# Designing an antibody Fv against an HPr family phosphocarrier protein

The target is an HPr family phosphocarrier protein from Chloroflexota: MNQSEPLHTQVTITHPLGLHLRMSKDMVHVANQYRATITAQNLTRQSPVVDVKSILQLMRLQARQGHTIQLHAQGPDAREALHALRSLLETPPVVPSL

The starting antibody Fv, with its heavy and light chains each numbered sequentially: VH: EVQLVQSGAEVKKPGSSVKVSCKASGYTFRVYHISWVRQAPGQGLEWMGEILPYVNLLYYAQKFQGRVTITADESTSTAYMELSSLRSEDTAVYYCARSESDDDPDLDYWGQGTLVTVSS VL: NFMLTQPHSVSESPGKTVTISCTRSSGSFGGSYVQWYQQRPGSAPTTVIYRNTNRPSGVPDRFSGSIDSSSNSASLTISGLKTEDEADYYCQSDDLINFTEVFGGGTKLTVL

Predicted structure:
Amino acid sequence: MNQSEPLHTQVTITHPLGLHLRMSKDMVHVANQYRATITAQNLTRQSPVVDVKSILQLMRLQARQGHTIQLHAQGPDAREALHALRSLLETPPVVPSL
Amino acid sequence: EVQLVQSGAEVKKPGSSVKVSCKASGYTFRVYHISWVRQAPGQGLEWMGEILPYVNLLYYAQKFQGRVTITADESTSTAYMELSSLRSEDTAVYYCARSESDDDPDLDYWGQGTLVTVSS
Amino acid sequence: NFMLTQPHSVSESPGKTVTISCTRSSGSFGGSYVQWYQQRPGSAPTTVIYRNTNRPSGVPDRFSGSIDSSSNSASLTISGLKTEDEADYYCQSDDLINFTEVFGGGTKLTVL
């Protein structure tokens, strides 16, 4: 495999509250389990590229429902890292308890 | 309606293990975090850890790291907490609780509690 | 890794107002939220306040929550006290560095 090219994927945020605090915490926790360098950018907002392993940087994505997030990973476990993050972010919508 | 029903009370000897179950109903089990919280007699609440079932994402309090194992079985909508190397200080009521989904951190539904008594 | 400190007990007469404090030992509450739980004897806790100030459905509006950044504390205020409010109350907030949940030590509310 060409190790000089980062892998990438795109995920559209479907949750009504966007990329909220709980999901951001879960993203950082998942990312920290991998050796790859992992970054994200909110393409819809043209946000800065941020380190997914930093909760403070990740908060700068300001991702809302309908936004497209591009994830990049480079490293020995990059494919597994992107798969795990995509699996987390493609959660089905949850019906609120009211 | 949302319900969390826990397994019954247990009496254990020091050095053994206990596994408490928490069966969920009335909601989509796989997408809510389940936390485990214990309360020693006359004491306050102590968070032990949590799991997000659909991705098997685990968090453990540092105090319990290495002694607690949390699992979930989506096919039965049941979470489990196993605590090993039991000591008398582990005598407590153990609760499971559901975190409010992606909206935030409150534990909105609690199981009835499981008394675990550790004595020789 | 921080602690949430609550008074051990508070008491007040029916119809009056009580405030229960919850002080964070280090760091600010920042982007994390504070929850409050009520626990009656022999029962599991129930939520009375989440996300600093919000009441779940069914919790009376005489329960309110607030944050005071200057003292790094949260407060639960119960006005119009009723004897049914007699319970233990716990504050809770997340540790966003260690990804853990932290509970306060609890406050026993007595309604005379």
């Amino acid at each position: 495999m060409n190790q000089s090219e980062p892998l990438h994927t795109q995920v559209t945020i479907t949750h009504p509250l966007g990329l909220h605090l709980r999901m951001s915490k879960d993203m950082v926790h998942v990312a920290n389990q991998y050796r790859a360098t992992i970054t994200a950018q909110n393409l819809t907002r043209q946000s800065p590229v941020v380190d997914v392993k930093s909760i403070l940087q990740l908060m700068r994505l300001q991702a809302r429902q309908g936004h497209t997030i591009q994830l990049h990973a480079q490293g020995p476990d990059a494919r597994e890292a992107l798969h795990a993050l995509r699996s987390l972010l493609e959660t089905p919508p949850v019906v609120p308890s009211l | 309606e949302v319900q969390l029903v826990q397994s019954g009370a247990e009496v254990k000897k020091p050095g053994s293990s206990v596994k408490v179950s928490c069966k969920a109903s009335g909601y989509t089990f796989r997408v809510y975090h389940i936390s485990w919280v214990r309360q020693a007699p006359g004491q306050g609440l102590e968070w032990m850890g949590e799991i997000l079932p659909y991705v098997n994402l685990l968090y453990y309090a540092q105090k319990f790291q290495g002694r607690v194992t949390i699992t979930a079985d989506e096919s039965t909508s049941t979470a489990y907490m196993e605590l090993s190397s039991l000591r008398s200080e582990d005598t407590a009521v153990y609760y499971c609780a559901r975190s409010e989904s992606d909206d935030d951190p409150d534990l909105d539904y609690w199981g009835q509690g499981t008394l675990v008594t550790v004595s020789s | 890794n921080f602690m949430l400190t609550q008074p051990h007990s508070v008491s007040e007469s029916p119809g009056k107002t009580v405030t229960i404090s919850c002080t964070r030992s280090s760091g600010s509450f920042g982007g994390s939220y504070v929850q409050w739980y009520q626990q009656r004897p022999g029962s599991a806790p129930t939520t009375v306040i989440y996300r600093n100030t919000n009441r779940p459905s069914g919790v009376p509006d005489r329960f309110s929550g607030s944050i005071d950044s200057s003292s790094n504390s949260a407060s639960l205020t119960i006005s119009g006290l009723k004897t049914e409010d007699e319970a233990d109350y716990y504050c809770q907030s997340d540790d966003l560095i260690n990804f853990t949940e932290v509970f306060g030590g609890g406050t026993k509310l007595t309604v005379l």

Every structure and every change in binding described here comes from computer prediction, with nothing measured at the bench.

1. What does heavy Y54E do in CDR-H2? Predicted affinity falls sharply. The tyrosine rests against target L88 and T91 and hydrogen-bonds to the L88 backbone. A charged glutamate probably suits that partly nonpolar surface poorly, though the mutant cannot be placed reliably enough to tell. The starting design remains the template, the best design so far and the basis for the next mutant.

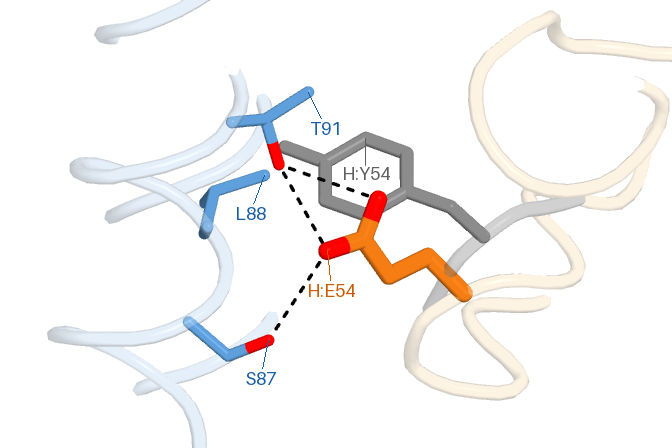
Heavy Y54E beside target S87, L88 and T91, with the old side chain in gray, the new one in orange and target residues in blue. In every panel, a dashed line is a polar contact in that particular model; some don't hold up in repeat predictions, and the text doesn't count them.

2. How does heavy H33W fare in CDR-H1? The calculation strongly disfavors it. Histidine lies against target R22 and hydrogen-bonds to target D26. Tryptophan may be too bulky for this polar spot, but there is no trustworthy model of the mutant complex to confirm that.

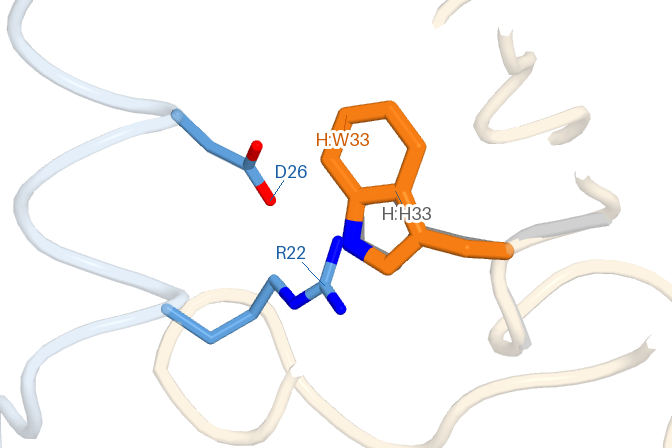
Heavy H33W, laid onto the earlier design's pose, with target R22 and D26.

3. What about tyrosine at the same position, heavy H33Y? This mutant is predicted to bind more weakly. Tyrosine keeps both the contact with target R22 and the hydrogen bond to target D26, yet light D94 loses its salt bridge to target K25. The cost may therefore lie in a disturbance of neighboring contacts.

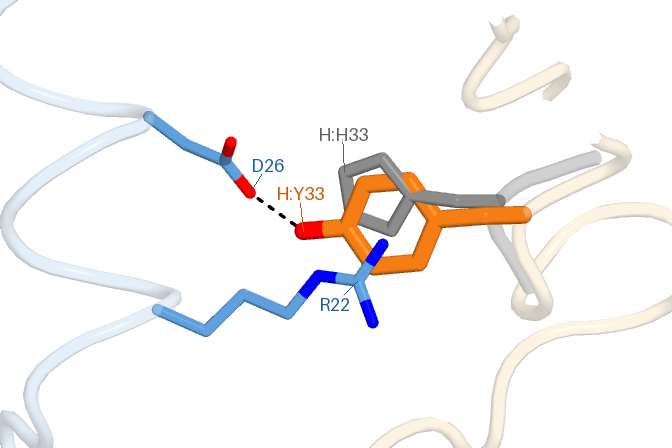
Heavy H33Y next to target R22 and D26.

4. What happens with heavy H33T/light L96F? The predicted effect is negative. Threonine makes no lasting contact where histidine meets target R22 and D26. In CDR-L3, phenylalanine trades leucine's contact with target L21 for target K25 and I55, and the light D94 salt bridge disappears again. Either substitution could be responsible, and neither is kept.

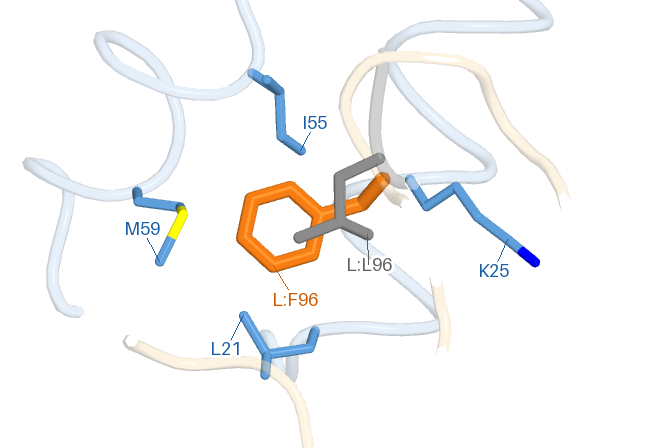
Light L96F among target L21, K25, I55 and M59.

5. How does the interface respond to heavy H33P? Predicted affinity falls. Proline only grazes target R22 and cannot donate a hydrogen bond to target D26. Light Y33 also lets go of target L21, and light D94 of target K25. The template keeps histidine, which seems to offer a useful combination of size and polarity.

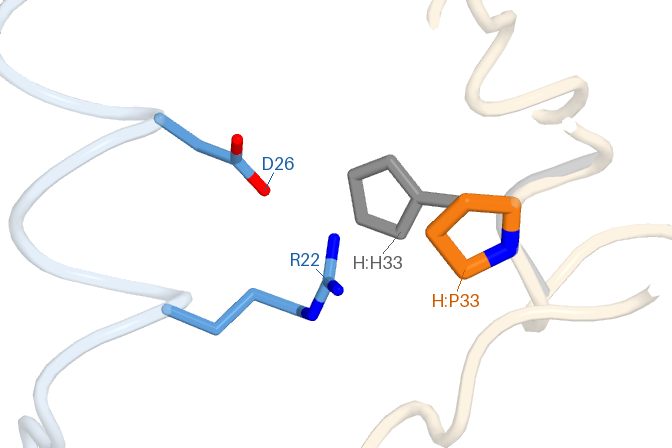
Heavy H33P with target R22 and D26.

6. What does heavy P105D do in CDR-H3? The mutant is predicted to bind more tightly and becomes the template. The contacts do not readily explain why: proline brushes target R22, while aspartate has no consistent partner in this model. Elsewhere, heavy T28 gains a hydrogen bond to the backbone of target V95, heavy E50 and Y59 lose contacts with target K25, and light L96 leaves target L21.

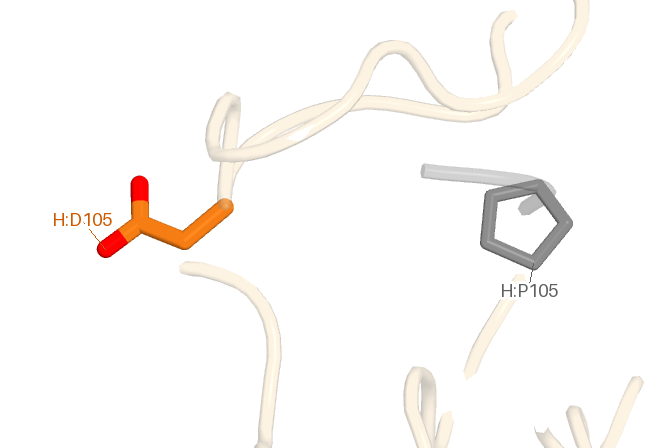
Heavy P105D, with the old binder laid onto the new pose and no target residue near enough to draw.

7. What comes of heavy V31S/E50W? Predicted affinity drops steeply, and the pair is discarded. In the template, the CDR-H1 valine touches target P92 and the CDR-H2 glutamate forms a salt bridge with target R22. The mutant has no dependable binding pose. Lost nonpolar contact and crowding by tryptophan are both plausible causes.

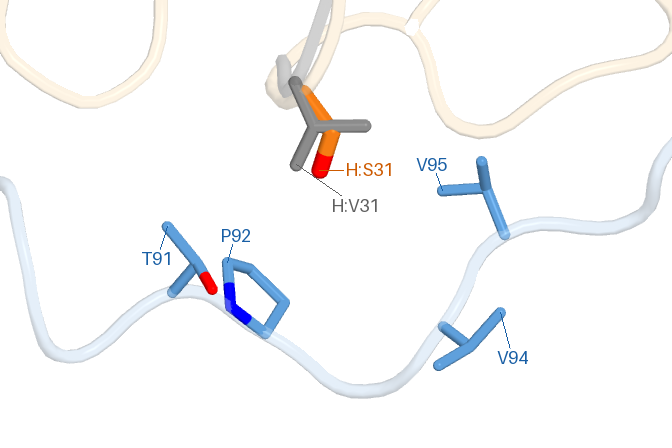
Heavy V31S near target T91, P92, V94 and V95.

8. How does heavy Y59Q do in CDR-H2? It is disfavored by the calculation. Tyrosine spans two residues of a target helix, hydrogen-bonding to D26 while leaning on H29. Glutamine touches and hydrogen-bonds to target H29 but gives up D26, which suggests that the new bond is a poor exchange for tyrosine's reach and ring.

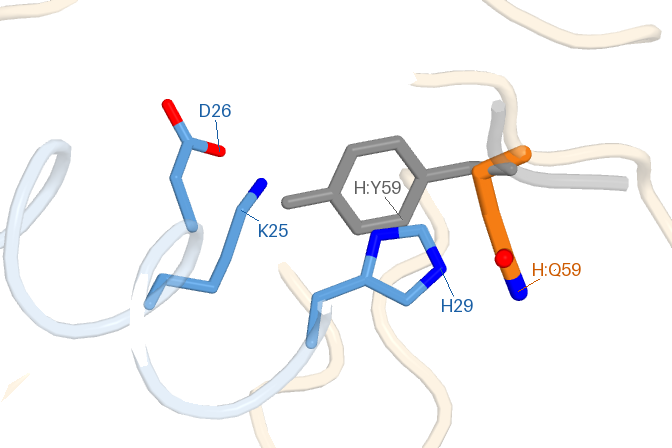
Heavy Y59Q alongside target K25, D26 and H29.

9. What about two threonines in that loop, heavy V55T/L58T? The predicted effect is strongly negative. Valine sits against target S87 and L88, and the leucine's backbone hydrogen-bonds to target H29, whereas the threonines only skim L88 and H29. The whole binder shifts, bringing heavy Y59 against target K25 but breaking the heavy T28 hydrogen bond and the light D94 salt bridge. A hydroxyl facing target L88 may be unwelcome, although neither substitution is tested alone.

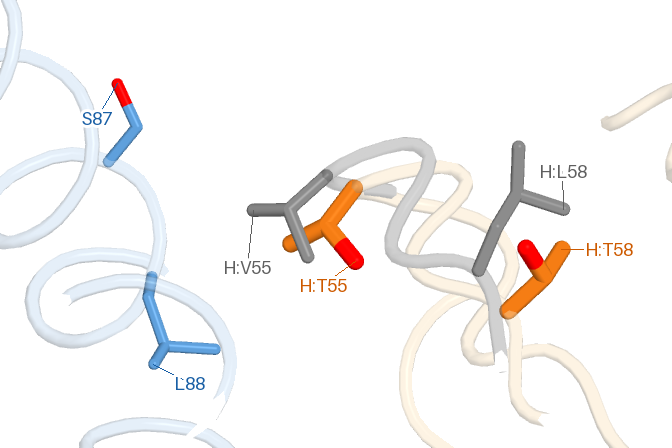
Heavy V55T/L58T with target S87 and L88.

10. Where does heavy D103S/light F99L lead? Predicted affinity rises, and both substitutions enter the template. In CDR-H3, serine gives up aspartate's contact with target L17, perhaps sparing a charge a nonpolar neighbor. In CDR-L3, leucine meets target H29 where phenylalanine meets target K25 and V28. Heavy Y59 gains hydrogen bonds to the backbone of target K25 and D26, while heavy T28 loses its bond to target V95. The gain cannot be assigned to either change alone.

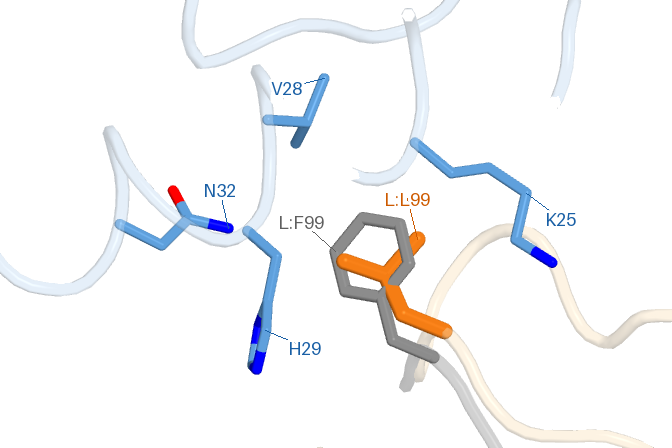
Light F99L beside target K25, V28, H29 and N32.

11. What is the effect of heavy Y54T/D102F? This mutant is predicted to bind much more weakly. Threonine hardly reaches target S87 and T91 and loses tyrosine's hold on target L88. Heavy V55 also slips off that leucine, and heavy Y59 loses its bond to the target D26 backbone. In CDR-H3, phenylalanine settles against target H15 and V94, where aspartate only brushes H15 and L17. Together with mutant 1, this points to the missing tyrosine as the likely problem.

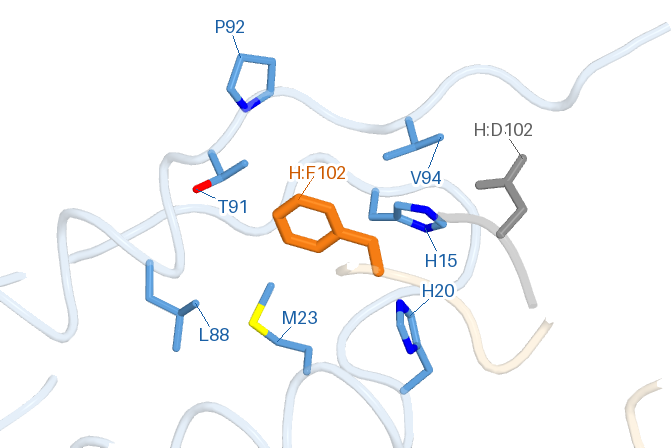
Heavy D102F, with the old binder laid onto the new pose, among target residues including H15, H20, P92 and V94.

12. How does heavy D104S/light G31I turn out? The calculation favors it, making it the new template. The CDR-L1 glycine scarcely contacts target L21, but isoleucine reaches L56 and M59 on a target helix. In CDR-H3, serine drops aspartate's faint contacts with target H20 and R22. Light E101 gains a salt bridge to target K25, while heavy H33 loses a hydrogen bond to target R22. Covering the hydrophobic patch is an appealing explanation, though the serine may contribute too.

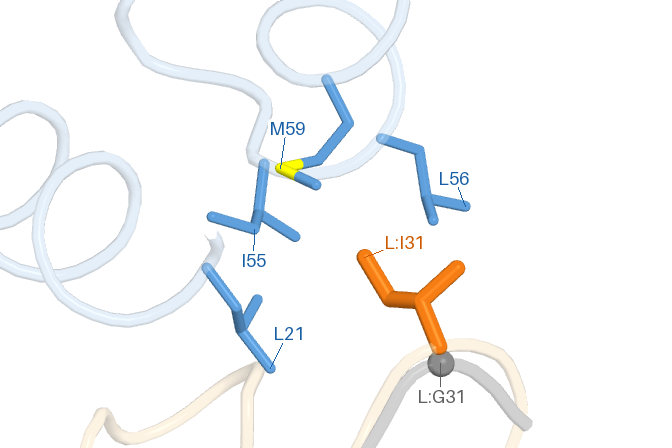
Light G31I with target L21, I55, L56 and M59.

13. What follows from heavy S99Q/light D94Y, one substitution in each CDR3? Predicted affinity falls, so neither is kept. Glutamine hydrogen-bonds to target R22, which serine only grazes, while tyrosine replaces aspartate's salt bridge to target K25 with simple packing. The salt bridges from heavy E50 to target R22 and light E101 to target K25 also vanish, as does light L96's contact with that lysine. The new neutral contacts probably cannot repay the lost charge pairing.

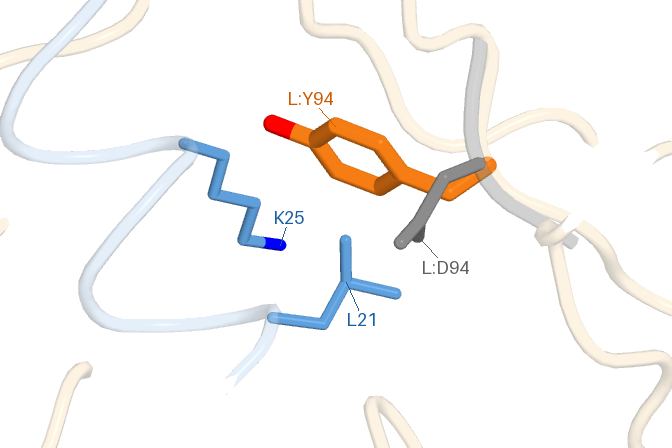
Light D94Y next to target L21 and K25.

14. What does heavy S101T do in CDR-H3? Predicted binding is essentially unchanged, and the template keeps serine. Both residues hydrogen-bond to target H20 through their own backbone, which is presumably why an extra methyl group on the side chain matters little.

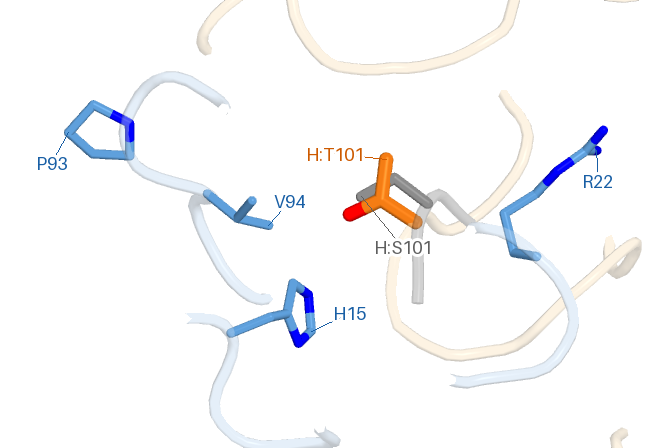
Heavy S101T near target H15, R22, P93 and V94.

15. What if heavy S103D/light L99F restores two starting residues? The predicted effect is about neutral, and the template stands. Aspartate, like serine, only skims target L17 and H20. Phenylalanine touches target K25 and V28 in place of leucine's V28 and H29, and heavy H33 regains its hydrogen bond to target R22. The advantage seen in mutant 10 thus seems to depend on the surrounding sequence.

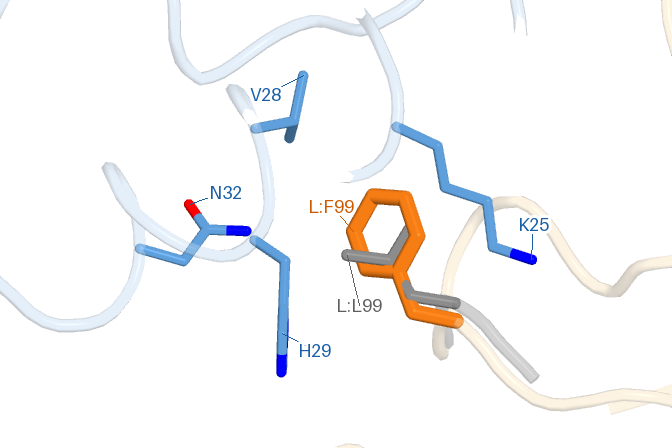
Light L99F beside target K25, V28, H29 and N32.

16. How does heavy E50T fare in CDR-H2? Predicted affinity holds roughly level, and glutamate stays. Threonine has no stable target contact, so the salt bridge to target R22 goes, along with the one from light E101 to target K25, while light L96 picks up target L21. These two bridges appear dispensable, perhaps because other acidic binder residues serve the same target side chains.

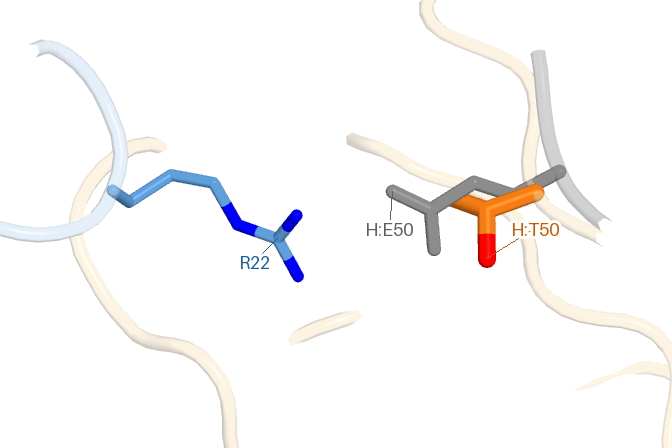
Heavy E50T with target R22.

17. What does heavy E50I/Y59F do? It is strongly disfavored by the calculation. Isoleucine leaves only a glancing contact with target R22 in place of the salt bridge. Phenylalanine still lies on target H29 but lacks the hydroxyl that bonds to target D26. Heavy Y54 and L57 lose their packing against target L88 and V30, respectively, while heavy V31 gains target T91 and light L96 gains target I55. Mutants 8 and 16 cast suspicion on the missing hydroxyl, although isoleucine may carry a cost that threonine does not.

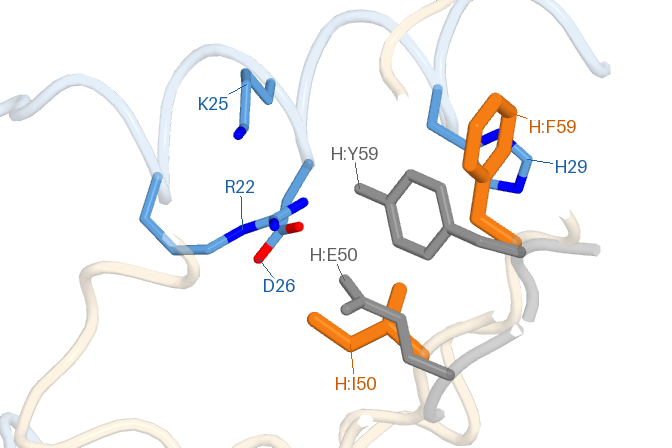
Heavy E50I/Y59F with target R22, K25, D26 and H29.

The best design overall is mutant 12, which carries heavy D103S/D104S/P105D and light G31I/F99L. Its interface is modelled with confidence, and it is predicted to bind far more tightly than the starting design: VH: EVQLVQSGAEVKKPGSSVKVSCKASGYTFRVYHISWVRQAPGQGLEWMGEILPYVNLLYYAQKFQGRVTITADESTSTAYMELSSLRSEDTAVYYCARSESDSSDDLDYWGQGTLVTVSS VL: NFMLTQPHSVSESPGKTVTISCTRSSGSFGISYVQWYQQRPGSAPTTVIYRNTNRPSGVPDRFSGSIDSSSNSASLTISGLKTEDEADYYCQSDDLINLTEVFGGGTKLTVL

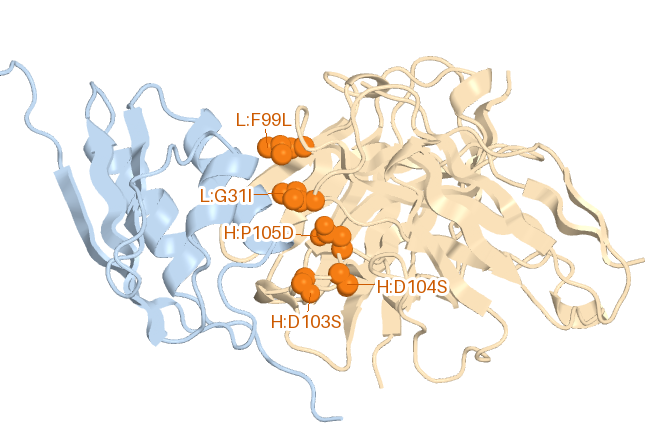
The whole final complex, with the target in pale blue, the binder in pale orange and side chains that differ from the start as orange spheres.

So what does this target want from a binder? Along the target helix running through R22, K25, D26 and H29, the predictions favor polar rings and complementary charge. Histidine at heavy 33 and tyrosine at heavy 59 both hydrogen-bond to target D26, and every mutant replacing either is disfavored. So is every mutant seen to lose the salt bridge between light D94 and target K25. Aspartate is also favored at heavy 105, and it pairs with target R22 and K25 in the final model, although those bridges are absent when it is first introduced.

Around this charged center, the predictions favor aromatic and hydrophobic side chains: heavy Y54 and V55 against target L88, and light I31, introduced together with heavy S104, against target L56 and M59. Heavy L57 also covers target H29 and V30, but is never varied. There is more latitude at heavy 50 and 101, which each accept threonine, and at heavy 103 and light 99, where the original pair does about as well in the final background.

The calculations argue against replacing heavy H33, putting small or charged residues at heavy 54, and removing the hydroxyl at heavy 59. Large hydrophobic residues at heavy 50 and threonines at heavy 55 and 58 also look risky, though that evidence comes only from paired substitutions. A new contact is no guarantee of higher predicted affinity, especially when it comes at the expense of those to target K25, D26 or L88.